Researcher: The target is the ligand-binding domain of an AsnC/Lrp-type transcription regulator from Actinomycetes, and the binder is an antibody Fv. Structures are computed, and so is every verdict on whether a substitution strengthens, weakens or preserves binding; nothing here is measured.
Target sequence: MVDPAAVGLGFEVLVNVTMEREDSATIGEFETALAAVREVRHAERLFGDPDYLLRVVTADLAGYAVLRDEKLATLPGVQRMTSTIVMKRIVEDRPLPVGPVHGTVRARPRRRQP
Starting heavy and light chains, each numbered sequentially from 1: VH: QVQLQQSGADLVRPGASVKLSCTASGFDIDGKNFHWVKQRPEQGLEWIGRIYLSNGRTKYAPKFQDKATLTADTSSNTAYLQLSSLTSEDTAVYYCGRLGEDGSWGQGTTLTVSS VL: DIVMTQSQKLMSTSVGDRVSITCKASQIDVNDVAWYQQKPGQSPKPLIYLDFVRFTGVPDRFTGSGSGTDFTLTINNVQSDDLADYFCLQTSLIIYTFGAGTKLELK

This is the structural model for those sequences.
């Protein structure tokens, strides 16, 4: 078990979102509002259930509780939201397993966003 | 200190309407969710609904869809619960609060509906 | 409609005991459960959020657990100050639902 405060890491939660309706207007309104939530580090629309997977970062549990209640649950069209707290990150965005080819320009790894 | 002060006890007749208030101090209610909860004597808690003050959007439990109306006035830092067509089943203590953060709940307002 | 069932309406205990209060959701996809404590004449007080995370200032003798449809609030080393009503609350659906409550009293 990793204590995020002991390592100076933020509080990270994976959030599954299921929408009430999936018409284009509802989806557009939701995604526009979601993009304005600065604590959302990554967001992906999925095929199936859930409809979206969010990765959010806050300072602590109290910060997440507020974010969830006031910013995420109020997003238009949300029916269900479930939270999974990230206990530990085992592997992060590491470079693709692509080695240099002799005598050729190699691809640079994409820089990881903070 | 963050506090929610609710209006005092009220006695009303069946068929009337009532508007209960919840005034915040120590923080601005604009941009916050406020939840309302009903508790009848010797019974559990029932979630009535919430209002998001940034845009006025509300959600209600199905049981309260035609009973309750949530509003707010940010200039007076006050949230309101209006209950209509009162019956004896509306006799209860009503709490306002923020469910997820600091446990900021009002002290409750006792409503008695009596013929 | 989500129903949160607290089958134990009343539990008797002694100071120092370990007590487990249960709550069962009527649907499998409920996993954001909170727990509230309420003493007579007082407003509900939050204890646990997101199934197992203690709210700041809540003693670590209160623990939450569960998955699927089954959720538990455990109180270790019960103190006289812990004698109260306890409610579970599901917050997974945007329309929230309380359990009917469990009263914990001194034997």
């Amino acid at each position: 078990m990793v204590d995020p405060a002991a390592v100076g890491l933020g509080f990270e939660v994976l959030v599954n979102v299921t929408m009430e309706r999936e018409d284009s207007a509802t989806i557009g309104e939701f995604e526009t509002a979601l993009a304005a939530v600065r604590e959302v580090r990554h967001a992906e629309r999925l095929f199936g259930d859930p409809d979206y997977l969010l990765r959010v970062v806050t300072a602590d549990l109290a910060g997440y509780a507020v974010l969830r209640d006031e910013k995420l649950a109020t997003l238009p069209g949300v029916q269900r939201m479930t939270s999974t707290i990230v206990m530990k990150r085992i592997v992060e965005d590491r470079p693709l397993p692509v080695g240099p080819v002799h005598g050729t320009v190699r691809a640079r790894p994409r820089r990881r966003q903070p | 200190q963050v506090q929610l002060q609710q209006s005092g006890a009220d006695l009303v007749r069946p068929g009337a309407s009532v508007k209960l208030s919840c005034t915040a101090s120590g923080f601005d209610i604009d941009g916050k969710n406020f939840h309302w909860v009903k508790q009848r004597p010797e019974q559990g808690l029932e979630w009535i609904g919430r209002i998001y003050l940034s845009n006025g959007r509300t959600k209600y439990a199905p049981k309260f869809q035609d009973k309750a109306t949530l509003t707010a006035d940010t200039s007076s830092n006050t949230a309101y619960l209006q209950l209509s067509s009162l019956t004896s089943e509306d006799t209860a203590v009503y709490y306002c609060g923020r469910l997820g953060e600091d446990g900021s709940w009002g002290q409750g307002t006792t409503l008695t509906v009596s013929s | 409609d989500i129903v949160m069932t607290q089958s134990q309406k009343l539990m008797s205990t002694s100071v120092g005991d370990r007590v487990s209060i249960t709550c069962k959701a009527s649907q499998i996809d409920v996993n954001d459960v909170a727990w509230y404590q309420q003493k007579p004449g007082q407003s509900p007080k939050p204890l646990i959020y997101l199934d197992f995370v203690r709210f700041t200032g809540v003693p670590d003798r209160f623990t939450g657990s569960g998955s699927g449809t089954d959720f538990t609030l455990t109180i270790n080393n019960v103190q006289s100050d812990d004698l109260a009503d306890y409610f579970c609350l599901q917050t997974s659906l945007i329309i929230y639902t309380f359990g009917a409550g469990t009263k914990l009293e001194l034997k």

Researcher: The first candidate changes heavy arginine 57 to methionine, light phenylalanine 52 to aspartate and light phenylalanine 55 to isoleucine. What do the old residues do?

Modeller: Heavy Arg57, in CDR-H2, hydrogen-bonds through its side chain to the backbone of target Thr74. In CDR-L2, light Phe52 packs against target Ile85, while light Phe55 only grazes target Leu61. The candidate is predicted to bind worse, so the starting design stays the best design so far. Its modelled pose is too uncertain to read new contacts. Putting a charge where Phe52 meets a greasy residue may contribute, but three substitutions share the result.

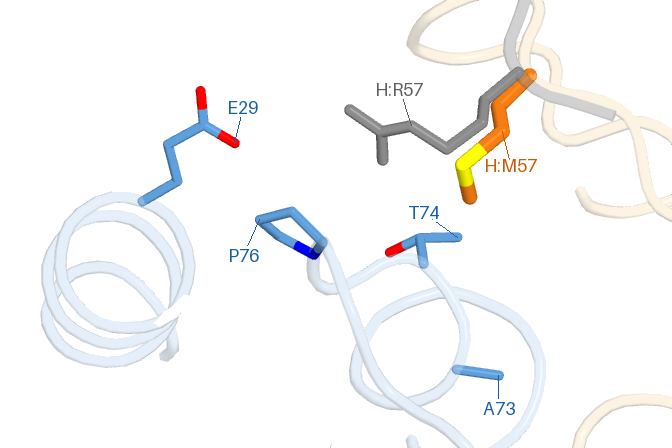
Heavy arginine 57 to methionine, with the old side chain gray, the new one orange and target residues Glu29, Ala73, Thr74 and Pro76 blue. The close-ups each come from a single predicted structure, whose polar contacts are dashed; the discussion ignores those that don't recur across predictions.

Researcher: Next, from the same design: heavy glycine 31 to arginine, heavy tyrosine 52 to phenylalanine and light serine 92 to alanine. What is at stake?

Modeller: Heavy Gly31, in CDR-H1, sits at the edge of target Glu70. Heavy Tyr52, in CDR-H2, packs on target Glu70 and Thr74. Light Ser92, in CDR-L3, pairs backbone to backbone with target Met81. Predicted affinity is much lower, and the candidate is dropped. No trustworthy pose shows what the new residues touch. Phenylalanine and alanine both lack the hydroxyl they replace, which may matter, but the loss can't be assigned to any one change.

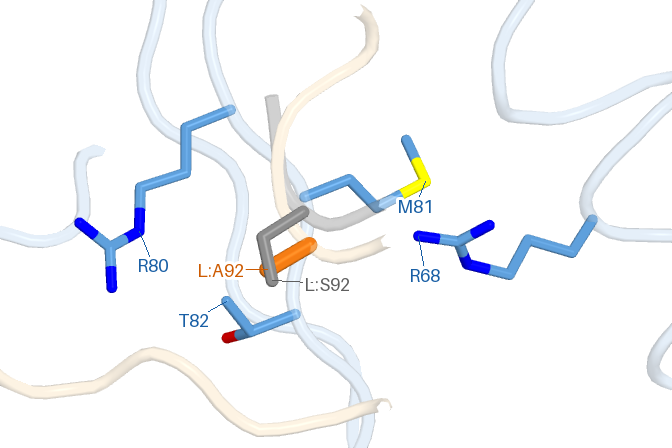
Light serine 92 to alanine, near target residues Arg68, Arg80, Met81 and Thr82.

Researcher: What about heavy arginine 57 to isoleucine, light aspartate 29 to arginine and light leucine 50 to valine, together?

Modeller: Heavy Arg57 holds the backbone of target Thr74, as before. Light Asp29, in CDR-L1, lies at the fringe of target Arg80 and Thr82. Light Leu50, in CDR-L2, packs on target Leu61, Tyr64 and Ile85. The combination is predicted to be severely damaging, so the starting design still stands. The new contacts can't be read with confidence. One plausible factor is charge: arginine 29 would face target Arg80, like against like.

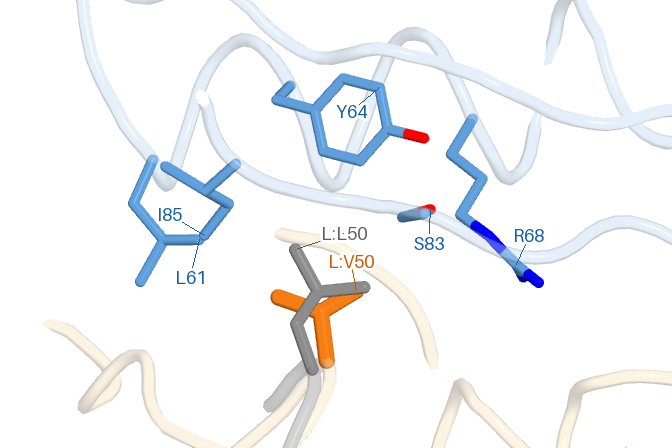
Light leucine 50 to valine, laid onto the earlier design's pose, near target residues Leu61, Tyr64, Arg68, Ser83 and Ile85.

Researcher: Now a single substitution, heavy isoleucine 29 to serine. Does Ile29 touch the target?

Modeller: Not steadily; it sits in CDR-H1 without a lasting contact. Even so, computed binding goes down sharply, and the substitution is not kept. The contacts don't explain this, and the new pose is unreliable. Perhaps the greasy side chain helps support its own loop, a job small, polar serine would do less well.

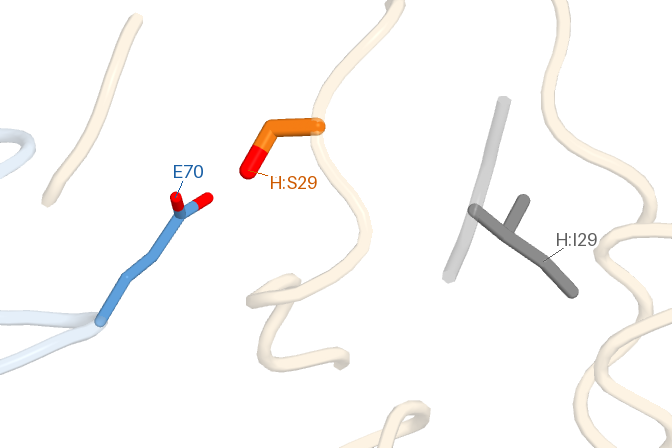
Heavy isoleucine 29 to serine, laid onto the earlier design's pose, near target residue Glu70.

Researcher: The next candidate combines heavy glycine 100 to glutamate, light leucine 50 to methionine and light phenylalanine 52 to isoleucine. What do these positions contribute beforehand?

Modeller: Heavy Gly100, in CDR-H3, comes just within reach of target Ala65. Light Leu50 covers target Leu61, Tyr64 and Ile85, and light Phe52 adds to the cover on Ile85. The candidate is predicted to bind far worse and is set aside. Its interface isn't modelled confidently. Both light-chain replacements remain greasy, so lost greasiness is not an obvious cause; glutamate's new negative charge near an acidic stretch of the target is one possibility.

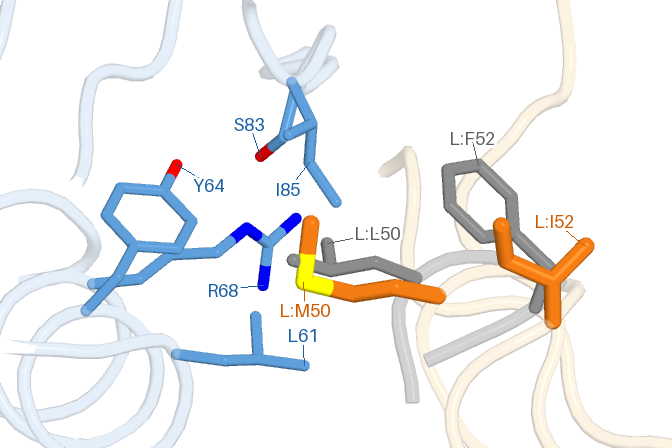
Light leucine 50 to methionine and phenylalanine 52 to isoleucine, near target residues Leu61, Tyr64, Arg68, Ser83 and Ile85.

Researcher: And heavy tyrosine 52 to phenylalanine, heavy glycine 100 to tyrosine and light aspartate 29 to asparagine?

Modeller: Heavy Tyr52 packs on target Glu70 and Thr74, heavy Gly100 skims Ala65, and light Asp29 lies near target Arg80 and Thr82. Predicted affinity is much lower, leaving the starting design in place. Again, no dependable pose reveals the replacement contacts. Asparagine gives up a negative charge near Arg80, which may hurt, though the result belongs to all three substitutions.

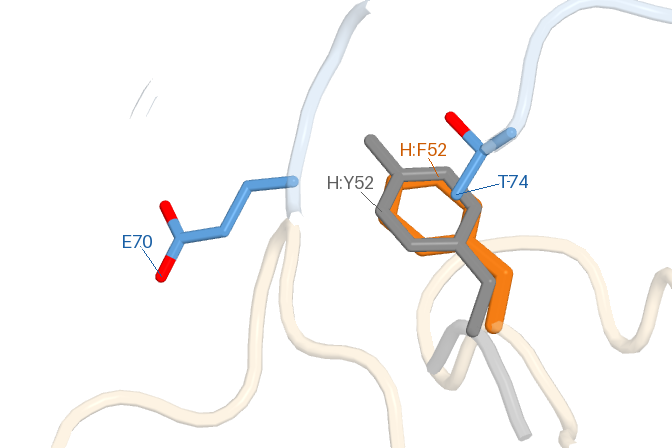
Heavy tyrosine 52 to phenylalanine, near target residues Glu70 and Thr74.

Researcher: Consider three light-chain substitutions: valine 53 to glycine, leucine 93 to serine and isoleucine 94 to threonine. What do they replace?

Modeller: Light Val53, in CDR-L2, packs on target Leu61. In CDR-L3, light Leu93 lies on target Arg80, while light Ile94 packs on target Ala73, Val78 and Gln79 and pairs backbone to backbone with Gln79. The set is predicted to be strongly advantageous and becomes the best design so far.

Gly53 and Ser93 make only slight contact. Thr94 keeps the backbone pairing, and its side chain adds hydrogen bonds to the backbone of Val78 and Gln79. Nearby, light Tyr49, Leu50 and Phe52 gain contacts with target Ala62, Ala65 and Leu61 respectively, while heavy His35 loses its hydrogen bond to Asp69. Threonine's polarity probably suits the exposed backbone, but the gain is shared by three changes.

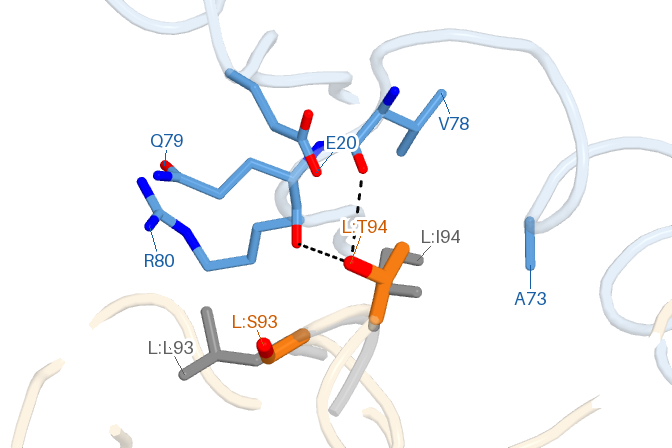
Light leucine 93 to serine and isoleucine 94 to threonine, near target residues Glu20, Ala73, Val78, Gln79 and Arg80.

Researcher: On that updated design, heavy glycine 31 goes to aspartate. What does the glycine do?

Modeller: It only just reaches target Glu70. The substitution is predicted to bind worse and is not carried forward. Asp31 is still at the margin of Glu70, but heavy Tyr52 loses both its packing on that residue and its hydrogen bond to the backbone there. Two negative charges close together probably repel.

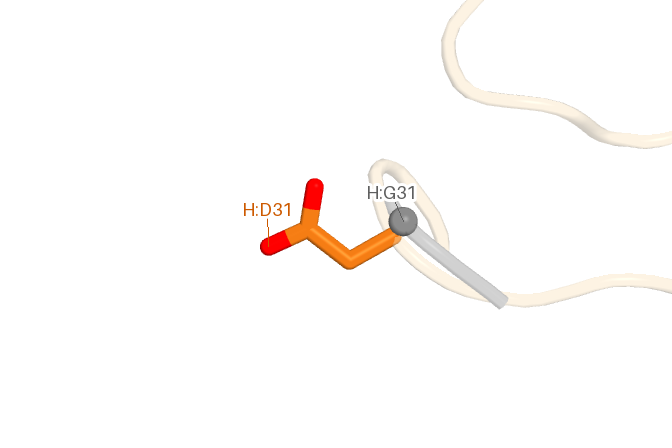
Heavy glycine 31 to aspartate, with no target residue close enough to be drawn.

Researcher: Light glycine 53 to serine, then. What is there to lose?

Modeller: Little direct contact, since Gly53 merely brushes target Leu61. Yet computed binding falls steeply, and glycine stays. Ser53 packs on Leu61, but light Phe52 lets go of that same residue and heavy Tyr52 no longer packs on Glu70. A new hydrogen bond from light Tyr96 to target Asp69 doesn't rescue the prediction. Even a small side chain may crowd this spot.

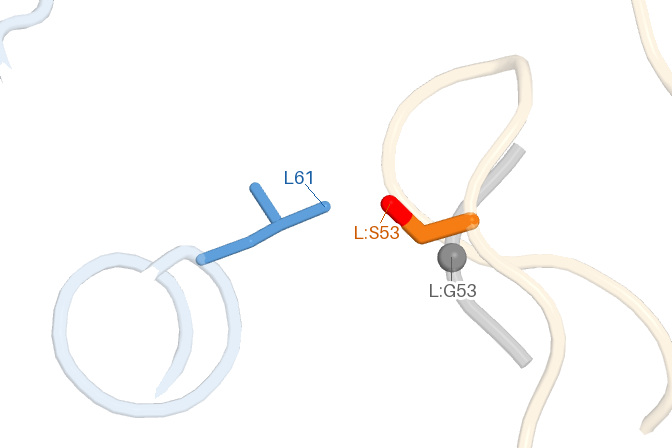
Light glycine 53 to serine, near target residue Leu61.

Researcher: What happens with light asparagine 31 to isoleucine?

Modeller: Asn31, in CDR-L1, packs on target Thr82, and its side chain hydrogen-bonds to the backbone of Ser83. The substitution is predicted to be highly damaging, so asparagine remains. Ile31 makes no steady target contact. The likely reason is polarity: isoleucine's side chain can't hydrogen-bond.

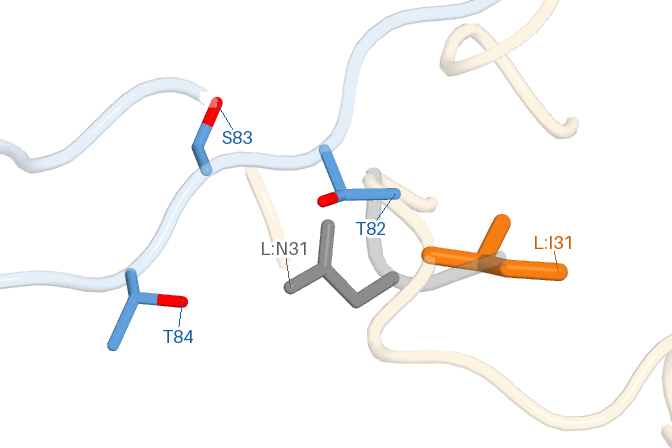
Light asparagine 31 to isoleucine, near target residues Thr82, Ser83 and Thr84.

Researcher: Light threonine 94 to leucine brings back a greasy side chain. How does that compare?

Modeller: Thr94 bonds through its side chain to the backbone of target Val78 and Gln79, besides packing on Val78 and pairing with the Gln79 backbone. Leucine is predicted to bind worse, and the best design so far keeps threonine. Leu94 packs on Ala73 and Val78 and retains the backbone pairing, but the side-chain hydrogen bonds vanish, as a purely greasy group would suggest. Heavy Tyr52 also loses its hold on Glu70.

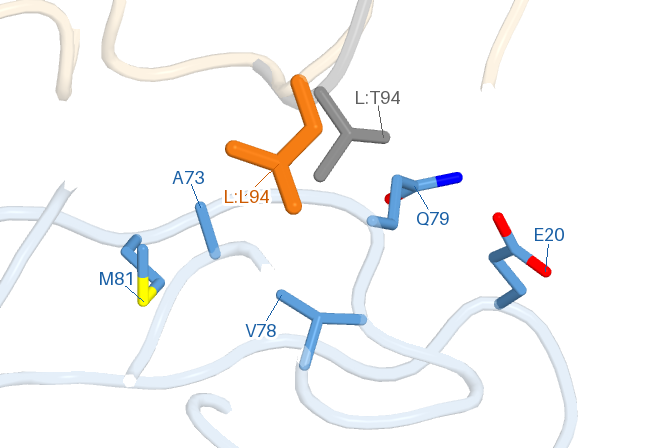
Light threonine 94 to leucine, near target residues Glu20, Ala73, Val78, Gln79 and Met81.

Researcher: And heavy glycine 100 to histidine?

Modeller: In the current design, Gly100 lies just at the edge of target Asp69. The substitution is predicted to be tolerated, with binding about the same, so the best design so far is unchanged. His100 packs on Asp69 and hydrogen-bonds to it. Why these added contacts bring no predicted gain isn't clear from the model.

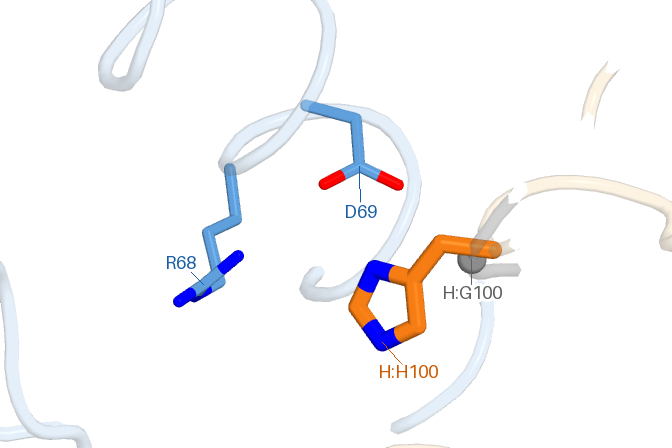
Heavy glycine 100 to histidine, near target residues Arg68 and Asp69.

Researcher: Next is light serine 92 to leucine. What does Ser92 hold?

Modeller: The backbone of target Met81, through both its own backbone and its side chain. Predicted affinity is much lower with leucine, and serine is retained. Leu92 keeps the backbone pairing and packs on target Arg80 and Thr82, but it can't replace the side-chain hydrogen bond, a likely part of the loss. Heavy Tyr52 also loses its contacts with Glu70.

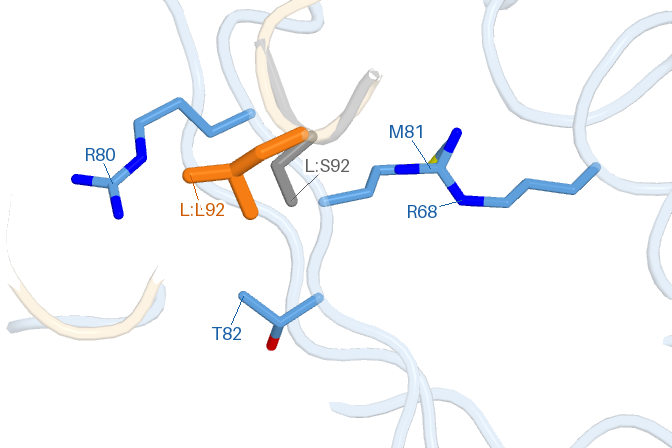
Light serine 92 to leucine, near target residues Arg68, Arg80, Met81 and Thr82.

Researcher: Beside it, light serine 93 to phenylalanine?

Modeller: Ser93 has only light contact with target Gln79 and Arg80. Phenylalanine is predicted to leave binding about level, so it doesn't displace the best design so far. Phe93 packs on both residues. Its large aromatic surface evidently finds room, but the extra packing brings no computed advantage.

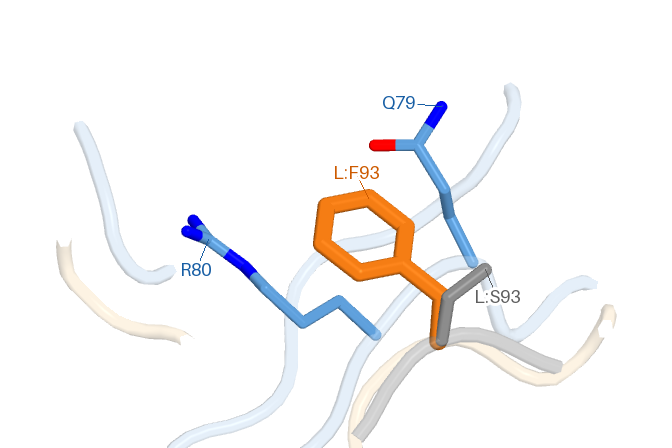
Light serine 93 to phenylalanine, near target residues Gln79 and Arg80.

Researcher: Back at light position 53, what about glycine to arginine?

Modeller: The glycine still has just its faint contact with target Leu61. Arginine is predicted to bind far worse and is rejected. Arg53 packs on Leu61 and Ile85, while heavy Asn33 and His35 gain contacts with Asp69. Against that, light Tyr49, Leu50 and Phe52 lose contacts with Ala62, Ala65 and Leu61. A long, charged side chain probably disrupts this greasy patch.

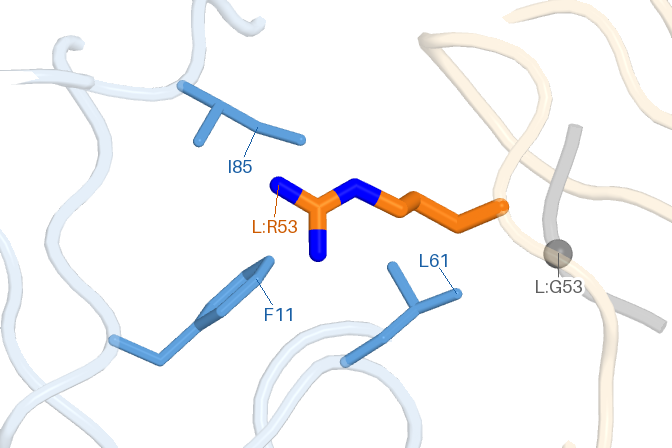
Light glycine 53 to arginine, near target residues Phe11, Leu61 and Ile85.

Researcher: Now a group: heavy arginine 98 to leucine, light glycine 53 to tyrosine and light serine 92 to asparagine. What is being replaced?

Modeller: Heavy Arg98, in CDR-H3, forms a salt bridge with target Glu70. Light Gly53 brushes Leu61, and light Ser92 holds the Met81 backbone twice. Computed binding drops heavily, and none of the three is kept. Leu98 has no steady target contact, Tyr53 packs on Leu61 and Ala62, and Asn92 preserves both of serine's contacts. Losing the positive charge opposite Glu70 is a likely contributor, but the group can't isolate it.

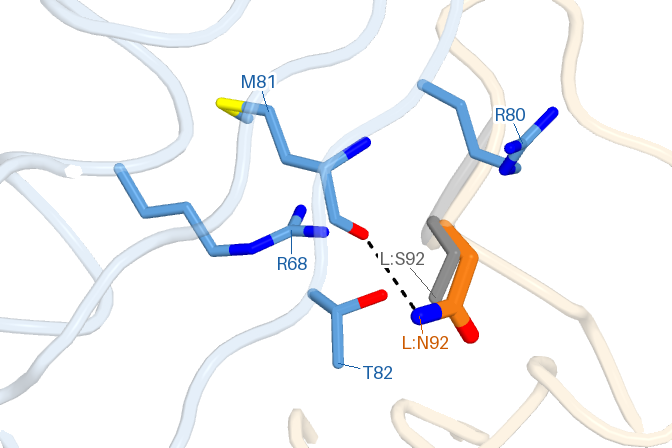
Light serine 92 to asparagine, near target residues Arg68, Arg80, Met81 and Thr82.

Researcher: And light serine 93 to aspartate?

Modeller: Ser93 starts with its slight contact with target Gln79 and Arg80. Aspartate is predicted to be advantageous and joins the best design so far. Asp93 hydrogen-bonds to Gln79 and both packs on and forms a salt bridge with Arg80. Opposite charges plausibly account for the gain, even though heavy Arg50 loses its hydrogen bond to the Ala73 backbone and light Thr94 loses the one to Val78.

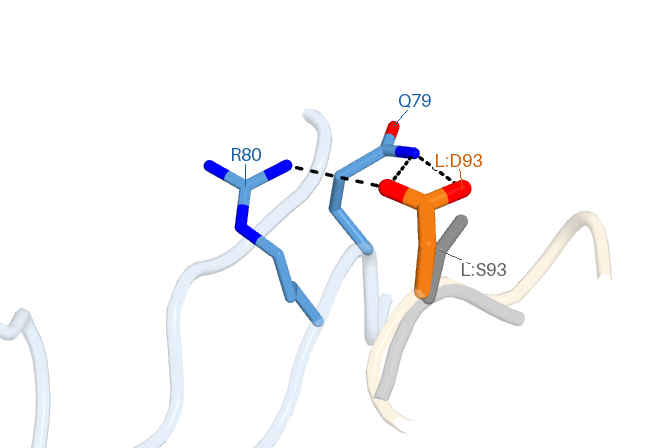
Light serine 93 to aspartate, near target residues Gln79 and Arg80.

Researcher: Which design is the overall best, and how does it differ from the start?

Modeller: It is this last one, predicted to bind far better than the starting design. It differs at three light-chain positions: glycine at 53, aspartate at 93 and threonine at 94.
Final heavy and light chains: VH: QVQLQQSGADLVRPGASVKLSCTASGFDIDGKNFHWVKQRPEQGLEWIGRIYLSNGRTKYAPKFQDKATLTADTSSNTAYLQLSSLTSEDTAVYYCGRLGEDGSWGQGTTLTVSS VL: DIVMTQSQKLMSTSVGDRVSITCKASQIDVNDVAWYQQKPGQSPKPLIYLDFGRFTGVPDRFTGSGSGTDFTLTINNVQSDDLADYFCLQTSDTIYTFGAGTKLELK

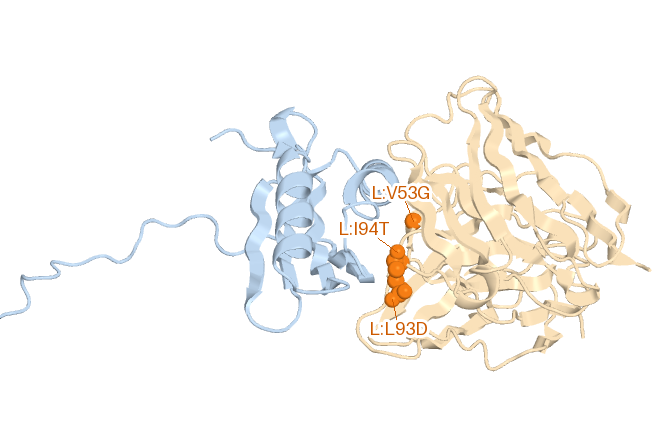
The whole final complex, with the target pale blue, the binder pale orange and the side chains that differ from the start shown as orange spheres.

Researcher: What does this target want from a binder?

Modeller: The predictions favor matching its charges. Heavy Lys32 and Arg98 face target Glu70, and heavy Lys59 faces Glu20, so these positions want positive side chains. Light Asp32 pairs with Arg68, and light Asp29 and Asp93 with Arg80, so those want negative ones. Aspartate at heavy 31, near Glu70, is best avoided.

Light Tyr49, Leu50 and Phe52 cover the greasy patch around Leu61, Ala62, Tyr64, Ala65 and Ile85. Large greasy or aromatic side chains suit them, though changes at 50 and 52 were only tried in groups. Beside them, light 53 favors glycine: serine and arginine alone are both predicted to be damaging, and tyrosine fails within a group.

Along the target's strand, small polar side chains do well. Light Asn31 reaches the Ser83 backbone, Ser92 the Met81 backbone, and Thr94 pairs with Gln79. Isoleucine at 31 and leucine at 92 or 94 are predicted to weaken binding. Light 93 is more forgiving, with serine and phenylalanine about equal and aspartate better.

In the heavy chain, Ile29 is worth keeping despite its lack of steady contact, and position 100 accepts histidine without predicted gain. The roles of Tyr52 and Arg57 remain less certain, because their substitutions always came with others.